# Editing an antibody against a bacterial FlbD family protein

Our target is a flagellar FlbD family protein from bacteria, or possibly one domain of it. The site is mostly strands and loops, where acidic residues and lysines lie among hydrophobic side chains.

Here is the target: MIKLTKLNNSEIVINDDLIEFVEAIPDTIISFTDGKKIMVKESPDEVIRKVAAFRRLAAGIDPVSDRKQE

And here is our starting antibody Fv: VH: EVQLVESGGDLVKPGGSLKLSCAASGFTDNSGFMSWVRQTPDKRLEWVATISSSGSVTYYPDTVKGRFTISRDNAKNTLYLQMSSLKSEDTAMYYCTRSKVEGNEILPGFFYWGQGTSVTVSS VL: NIMMTQSPSSLAVSAGEKVTMNCKSSQSLVTELDGRNALAWYQQKPGQSPKLLIYWASNRDSGVPDRFTGSGSGTDFTLTISSVQTEDLAVYYCHQSYGNDRQTFGGGTKLEIK

Here is the predicted structure of the unmutated complex.
Amino acid sequence: MIKLTKLNNSEIVINDDLIEFVEAIPDTIISFTDGKKIMVKESPDEVIRKVAAFRRLAAGIDPVSDRKQE
Amino acid sequence: EVQLVESGGDLVKPGGSLKLSCAASGFTDNSGFMSWVRQTPDKRLEWVATISSSGSVTYYPDTVKGRFTISRDNAKNTLYLQMSSLKSEDTAMYYCTRSKVEGNEILPGFFYWGQGTSVTVSS
Amino acid sequence: NIMMTQSPSSLAVSAGEKVTMNCKSSQSLVTELDGRNALAWYQQKPGQSPKLLIYWASNRDSGVPDRFTGSGSGTDFTLTISSVQTEDLAVYYCHQSYGNDRQTFGGGTKLEIK
């Protein structure tokens, strides 16, 4: 699950496992395996980074939001 | 005003080739997915090909896969369909279509249609 | 492939009557991300290109008269014309766009005005 920003600045949380492809023209278009297509403000590289960050968190690698010690 | 105008339809023999063009005008962006849809003489509609907004992703039904190639030139606002190994079953009116962008979504469906260009495959 | 079956294949009614036509898909058209149905309806008048009337099963495109109503979910969908006008003479097609790689149309319902 990753948080993205719609063109109207509202937030959406999506299941990144359902992403089929991402392109920019110049706005970023995310195309999903069910055929849905949304436009977001994040660049394709930002989407990639958010997916990578979520996968580290889901694998139990030092999730920042769950750790308030130190 | 948005407009799609197809061209290049002709009478061809089986096994022949033909390239269709579609001139798009009045669209303010390249965000739309574009497609070809054909209508056979019995009035059935059949989806033929879709191309993503950048042109980098294409889809075809099995009936035309390997014989037809969809492409787009966003600088020229033009969609193409290269057809090869044509069969009598490919005889149809070929429509150029485009999706509609509304807010932050590309809406499902074929929102814009041209007038069509006629392809007849006959010996 | 997702098969789309329309019924009836044709019908004839008088102007002012209510018309209902059906479309059935061989699998659910409910999309995973937001639960909307990837189903559209098109009108094709004689000698014209098809025109989209309804998307997401129930949303009218701009400029489509209120007498056209799309309904249904999952596999069963209905297009209703509440009071048929003479200009509604057309063939009506349903179309599914679930996924990116398989789009199919129903065989159409021909509406004639007596």
């Amino acid at each position: 699950m990753i948080k993205l920003t719609k063109l109207n600045n509202s937030e959406i949380v999506i299941n990144d496992d359902l992403i089929e492809f991402v392109e920019a023209i110049p706005d970023t278009i995310i195309s999903f395996t069910d055929g849905k297509k949304i436009m977001v403000k994040e660049s394709p590289d930002e989407v990639i980074r958010k997916v990578a960050a979520f996968r580290r968190l889901a694998a139990g690698i030092d999730p920042v939001s769950d750790r308030k010690q130190e | 005003e948005v407009q799609l105008v197809e061209s290049g339809g002709d009478l061809v023999k089986p096994g022949g080739s033909l390239k269709l063009s579609c001139a798009a005008s009045g669209f303010t962006d390249n965000s739309g997915f574009m497609s070809w849809v054909r209508q056979t003489p019995d009035k059935r509609l059949e989806w033929v090909a879709t191309i993503s907004s950048s042109g980098s992703v294409t889809y075809y039904p099995d009936t035309v896969k390997g014989r037809f190639t969809i492409s787009r030139d966003n600088a020229k606002n033009t969609l193409y369909l290269q057809m090869s190994s044509l069969k009598s079953e490919d005889t149809a009116m070929y429509y150029c279509t485009r999706s509609k962008v509304e807010g932050n979504e590309i809406l499902p469906g074929f929102f814009y249609w041209g007038q069509g260009t006629s392809v007849t495959v006959s010996s | 492939n997702i098969m789309m079956t329309q019924s009836p294949s044709s019908l004839a009614v008088s102007a002012g009557e209510k018309v209902t036509m059906n479309c059935k898909s061989s699998q659910s058209l409910v999309t995973e991300l937001d639960g909307r149905n990837a189903l559209a309806w098109y009108q094709q008048k004689p000698g014209q290109s098809p025109k989209l009337l309804i998307y997401w099963a129930s949303n009218r495109d701009s400029g489509v008269p209120d007498r056209f109503t799309g309904s249904g979910s999952g596999t069963d969908f209905t297009l209703t014309i509440s009071s048929v006008q003479t200009e509604d003479l057309a063939v009506y097609y349903c179309h599914q766009s679930y996924g990116n790689d398989r789009q199919t149309f129903g065989g159409g319902t021909k509406l004639e005005i007596k």

Every structure and binding effect we discuss is a model's prediction, and none is an experimental finding. Binder residues carry H: or L: for the heavy or light chain, target residues have no prefix, and numbering runs sequentially along each chain.

## 1. H:V57->R/L:D101->H

We begin in CDR-H2, where H:V57 rests against the target's F21. In CDR-L3, L:D101 has no lasting contact. Applied to this binder, the pair is predicted to be highly detrimental to binding. The variant cannot be placed reliably on the target, so we cannot say which edit is responsible. We keep the starting design.

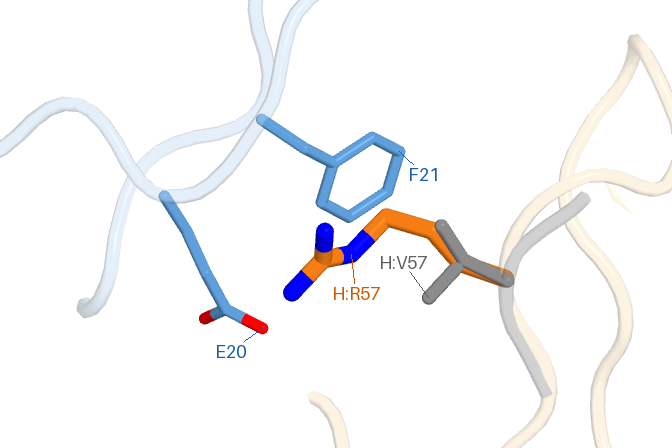
H:V57->R is laid onto the earlier pose near E20 and F21, with the old side chain gray, the new one orange and target residues blue. The close-ups each come from a single predicted structure, whose polar contacts are dashed; some don't hold up in repeat predictions, and the text doesn't count them.

## 2. H:S31->K/H:S53->A

H:S31, in CDR-H1, only grazes I25, I29 and M39, while H:S53, in CDR-H2, hydrogen-bonds to E23 through its backbone. Following these edits, the modelled complex is more stable, and this becomes the best design so far.

The lysine lies along I29 and M39 and forms a salt bridge with D27. H:A53 keeps the backbone bond, and H:V101 now meets M39. Lysine's long hydrocarbon stem and charged tip plausibly suit this mixed patch, though the alanine may contribute too.

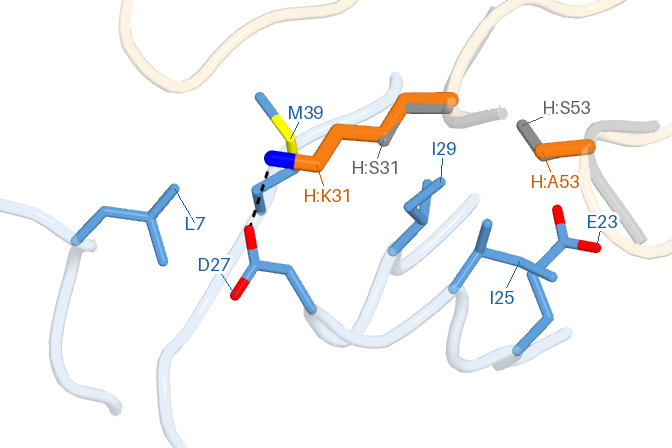
H:S31->K/H:S53->A appears with E23, D27, I29 and M39.

## 3. H:Y59->I/L:T31->N

H:Y59, in CDR-H2, hydrogen-bonds to E20 and leans on F21; L:T31, in CDR-L1, sits against D34. Due to these edits, the predicted interaction is severely undermined. The antibody adopts a different pose, with H:I59 at I25 and L:N31 at K41. Losing the tyrosine's ring and hydroxyl may remove an anchor, although the two edits are not separated.

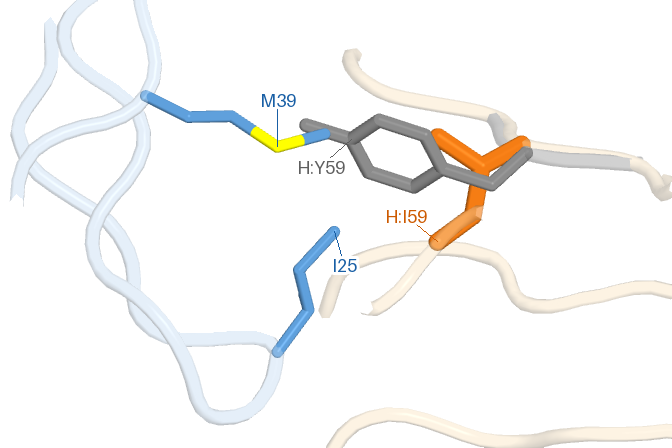
H:Y59->I is shown near I25 and M39, with the old binder laid onto the new pose.

## 4. H:K31->S/L:T31->A

Now we replace the lysine that bridges to D27 and shorten the threonine beside D34. In this model, the edits appear to leave the binder worse at binding the target. L:A31 still touches D34, but the serine hardly reaches its patch, and H:V101 leaves M39. The lost bridge and packing are the likelier cause.

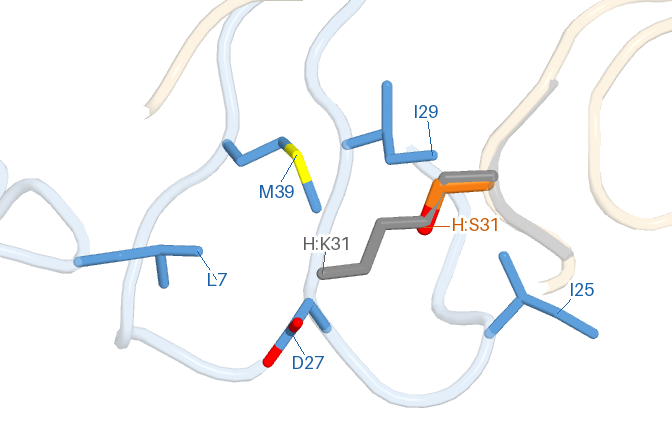
H:K31->S appears with I25, D27, I29 and M39.

## 5. H:Y59->R/H:I106->Y

H:Y59 contacts E20 and F21. H:I106, in CDR-H3, nestles against I29 and K37 and shares a backbone hydrogen bond with the latter. The prediction is a binder likely much looser than the best design so far. No dependable pose emerges to explain why. Tyrosine might be too bulky beside I29, but that is conjecture.

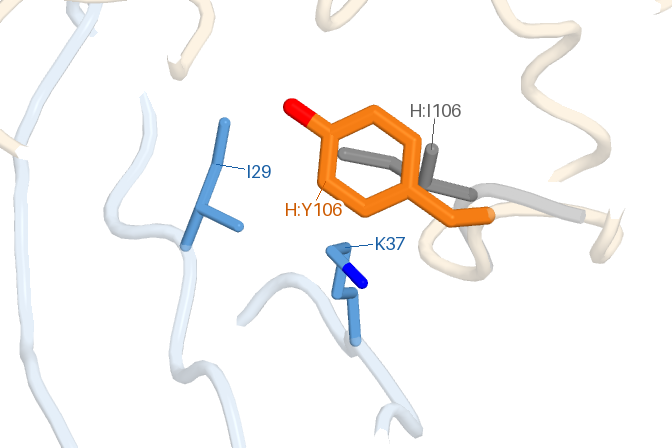
H:I106->Y is laid onto the earlier pose beside I29 and K37.

## 6. H:K31->Y/H:S54->G

H:K31 spans D27, I29 and M39, while H:S54, in CDR-H2, holds E23 by both side chain and backbone. Applied to this binder, these edits are predicted to be roughly neutral, and we do not carry them forward.

The tyrosine covers the same patch plus I25, and hydrogen-bonds to D27. Glycine gives up the side-chain bond, but the backbones of H:G55 and H:S56 now engage E23. Gains and losses may simply cancel.

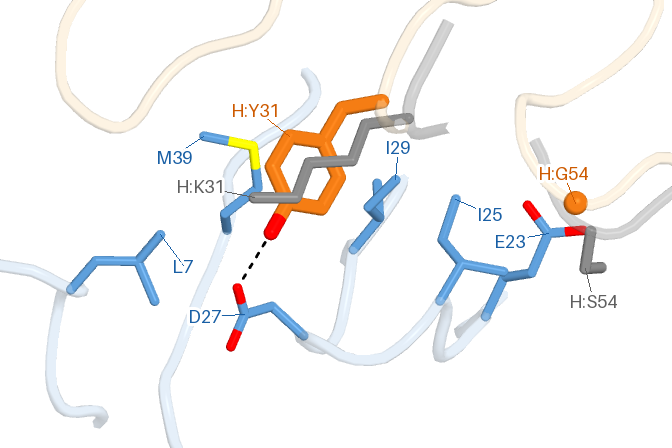
H:K31->Y/H:S54->G appears with E23, I25, D27, I29 and M39.

## 7. H:F33->W/H:A53->P

H:F33, in CDR-H1, presses on F21 and K37, and H:A53 offers its backbone to E23. Following these edits, the computed complex is less stable. Tryptophan keeps K37 but loses F21, and H:S52 also parts from that ring. Proline touches I25 and I29 but, having no amide hydrogen, cannot donate a bond to E23. Either loss could matter.

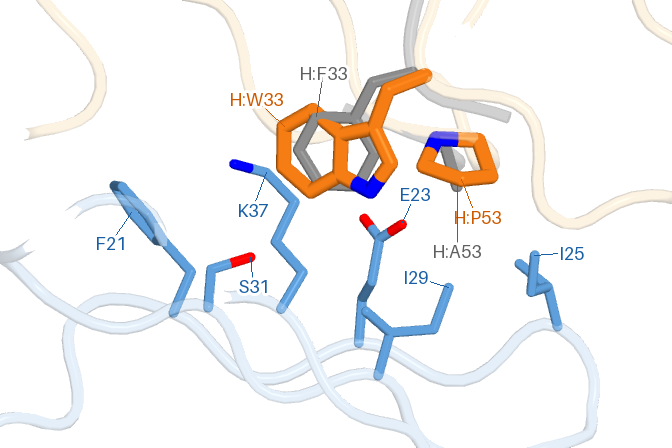
H:F33->W/H:A53->P appears with F21, E23, I25, I29 and K37.

## 8. H:V57->R/H:S99->E

H:V57 rests on F21, while H:S99, in CDR-H3, has no consistent partner on the target. Due to these edits, the predicted interaction is reinforced, giving us a new best design so far.

The arginine keeps F21 and adds a salt bridge to E20, and the glutamate bridges to K37. Nearby, H:S56 bonds to E23 and H:N104 to N8, though some packing is lost. Matching both charges probably helps. Notice that the same arginine appears in variant 1, so its companion edit or the surrounding sequence evidently matters.

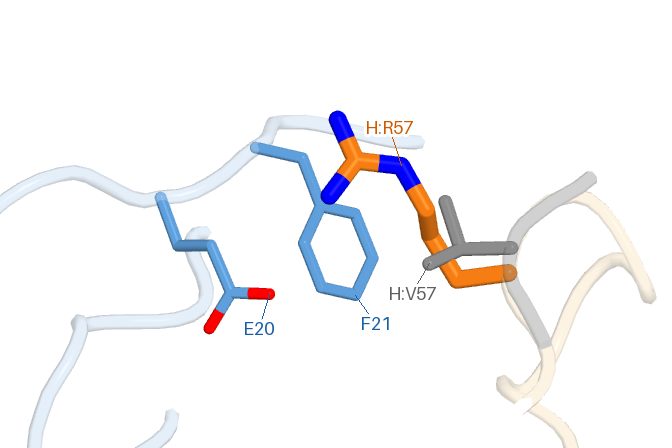
H:V57->R appears with E20 and F21.

## 9. H:F33->L/L:Y98->M

H:F33 touches F21 and K37, and L:Y98, in CDR-L3, lies against D34. In this model, the pair appears to leave the binder far worse at binding. Leucine retains only K37, while methionine still meets D34. Losing the aromatic contact with F21 is a plausible cause, though the tyrosine's ring may matter as well.

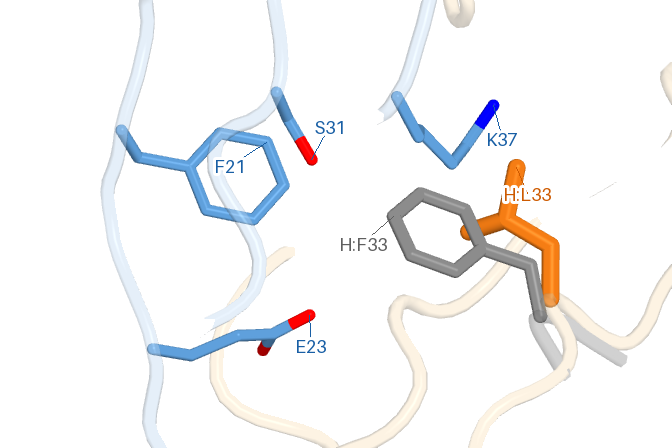
H:F33->L appears with F21 and K37.

## 10. H:K31->Y/L:T31->V

We return to H:K31, paired with D27, and L:T31, next to D34. This binder is expected to be looser than the best design so far.

Tyrosine trades the salt bridge for a hydrogen bond and wider packing, valine adds contact with K36, and H:N104 loses its bond to N8. These contacts do not clearly explain the result. Since variant 6 tolerates the tyrosine, some suspicion falls on removing the threonine's hydroxyl.

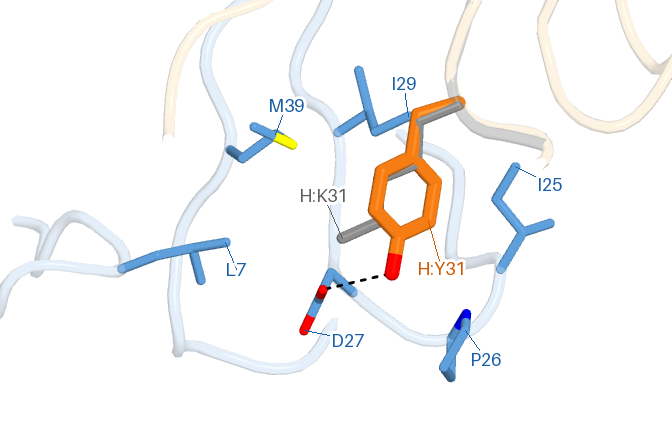
H:K31->Y appears with I25, P26, D27, I29 and M39.

## 11. H:F33->W/L:R36->V

H:F33 lies against F21 and K37, while L:R36, in CDR-L1, puts a positive charge near the target's positive K36. Applied to this binder, the edits are predicted to be detrimental to binding.

Valine removes the like-charge pairing. Tryptophan bonds to E23 and touches S31 and K37, but again misses F21. That loss may outweigh any relief from repulsion, or the arginine may have a role the contacts do not reveal.

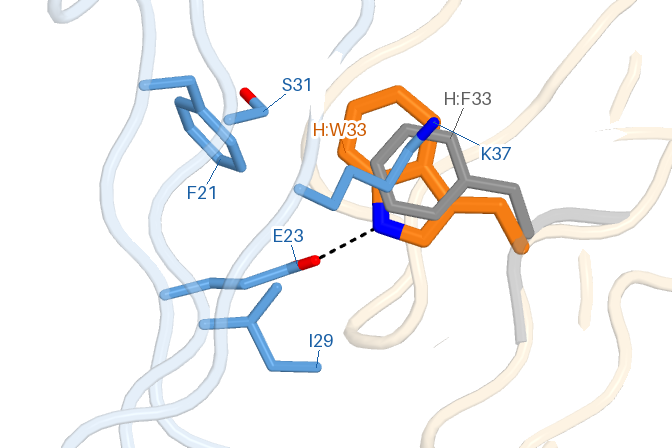
H:F33->W appears with F21, E23, S31 and K37.

## 12. H:S52->K/L:W56->Y

H:S52, in CDR-H2, touches F21 and hydrogen-bonds to E23; L:W56, in CDR-L2, just brushes K36. Following these edits, the complex is predicted to be much less stable. Its arrangement is too uncertain for us to read contacts. Lysine could complement E23 in charge, but perhaps it cannot fit where serine sits.

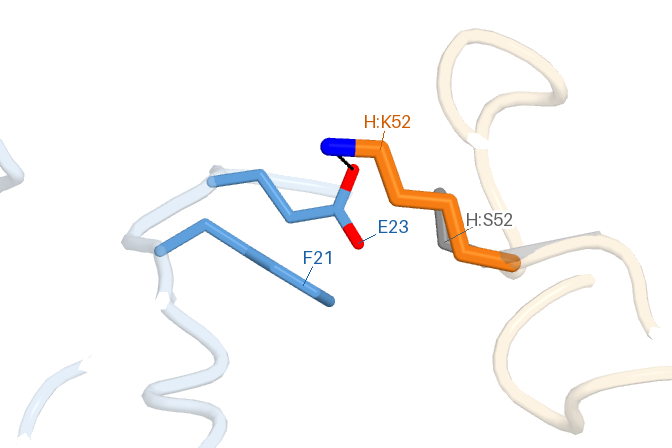
H:S52->K appears with F21 and E23.

## 13. H:I106->V/L:Y98->Q

H:I106 now contacts I29, K37 and M39, and L:Y98 rests on D34. Due to these edits, the modelled interaction is badly undermined. Valine, just one carbon smaller, loses both I29 and M39, and glutamine scarcely reaches D34. Thinner packing on both chains probably explains the drop, though we cannot apportion it.

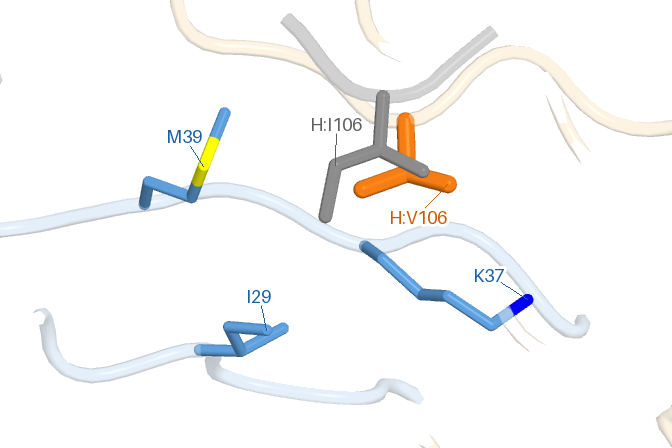
H:I106->V appears with I29, K37 and M39.

## 14. H:F33->K/L:S97->Y

Here we replace the ring that meets F21 and K37, along with a CDR-L3 serine that skims D34. In this model, the binder appears far worse at binding the target. There is no trustworthy pose to interpret. Repulsion between the new lysine and K37 is one possibility, and crowding by the tyrosine is another.

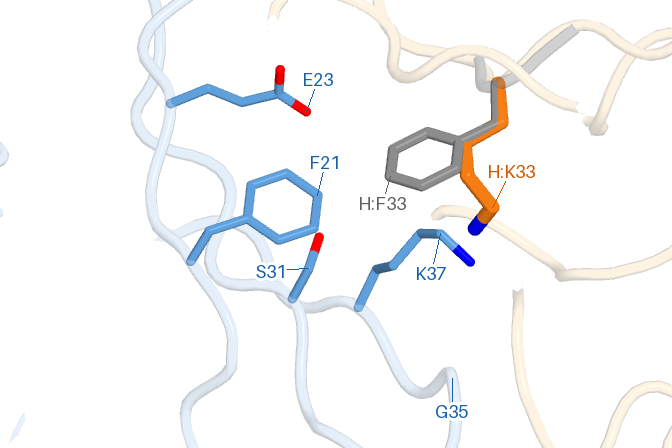
H:F33->K is laid onto the earlier pose near F21 and K37.

## 15. H:F33->E/H:A53->Y

Again we start from H:F33 on F21 and K37, this time with H:A53, whose backbone bonds to E23. We can expect a much looser binder than the best design so far.

Glutamate forms a salt bridge with K37 but loses F21. Tyrosine reaches I25, I29 and K37 but gives up E23, and H:Y59 releases E20. The new charge pair apparently cannot make up for those losses.

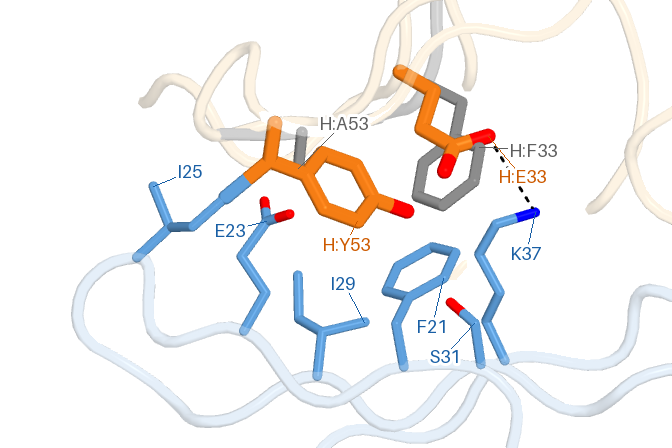
H:F33->E/H:A53->Y appears with F21, E23, I25, I29 and K37.

## 16. H:K31->F/H:R57->E

Both old residues make salt bridges, H:K31 with D27 and H:R57 with E20. Following these edits, the computed complex is less stable. Phenylalanine still covers I29 and M39, and glutamate still touches F21, but both bridges disappear. This suggests that charge contributes beyond packing at one or both positions.

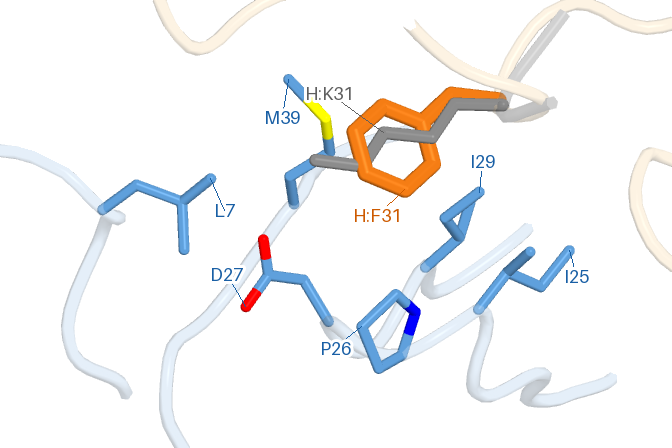
H:K31->F appears with I25, D27, I29 and M39.

## 17. H:S52->E/H:S54->Q

Both serines hydrogen-bond to E23, and H:S52 also meets F21. Due to these edits, the predicted interaction is greatly weakened. Glutamate keeps F21 but brings a negative charge beside E23. Glutamine turns to I25 and the backbone of A24, while H:A53 and H:S56 also lose E23. Repulsion and added bulk probably break up this network.

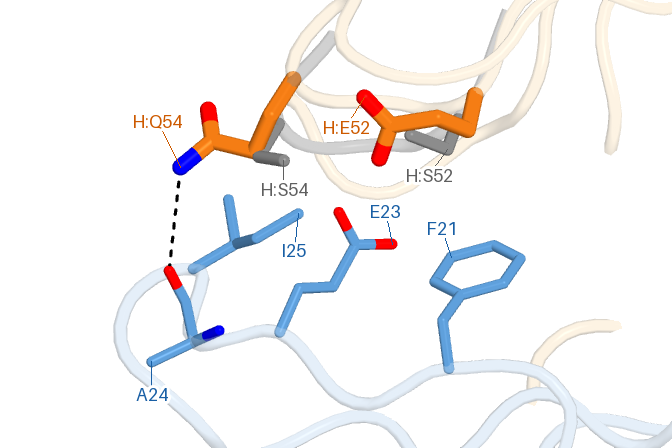
H:S52->E/H:S54->Q appears with F21, E23, A24 and I25.

## What this target wants

The overall best is variant 8, carrying H:S31->K/H:S53->A/H:V57->R/H:S99->E. It is predicted to bind better than the start, with moderate confidence in its modelled interface.

Here is its sequence: VH: EVQLVESGGDLVKPGGSLKLSCAASGFTDNKGFMSWVRQTPDKRLEWVATISASGSRTYYPDTVKGRFTISRDNAKNTLYLQMSSLKSEDTAMYYCTREKVEGNEILPGFFYWGQGTSVTVSS VL: NIMMTQSPSSLAVSAGEKVTMNCKSSQSLVTELDGRNALAWYQQKPGQSPKLLIYWASNRDSGVPDRFTGSGSGTDFTLTISSVQTEDLAVYYCHQSYGNDRQTFGGGTKLEIK

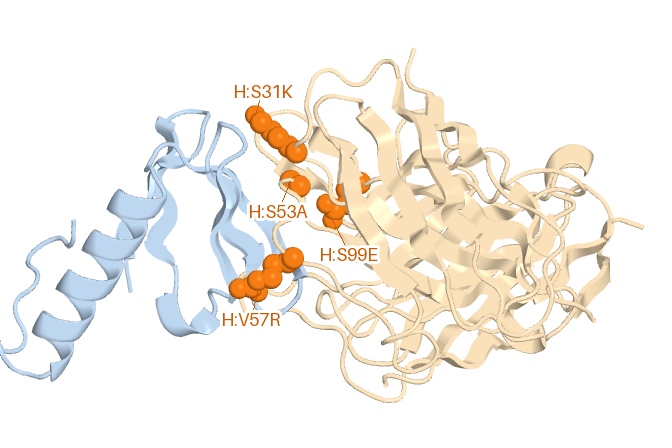
The whole final complex shows the target in pale blue, the binder in pale orange, and side chains that differ from the start as orange spheres.

So what do the predictions favor? First, they favor complementary charges: H:K31 for D27, H:R57 for E20 and H:E99 for K37, alongside the original bridge from L:D34 to K36. Because the edits come in pairs, individual credit remains uncertain, and tyrosine in place of H:K31 is tolerated in one setting.

Second, they favor closely fitted hydrophobic side chains, with H:F33 against F21 and H:I106 against I29 and M39. Every variant that replaces either fares worse. Third, they favor small residues from H:S52 to H:S54, whose hydroxyls and backbone surround E23. They also support keeping H:Y59 beside E20, and L:T31 and L:Y98 beside the target's D34.

They disfavor bulky or acidic side chains around E23, and new contacts that come at the cost of the E23 hydrogen bonds or the aromatic packing on F21.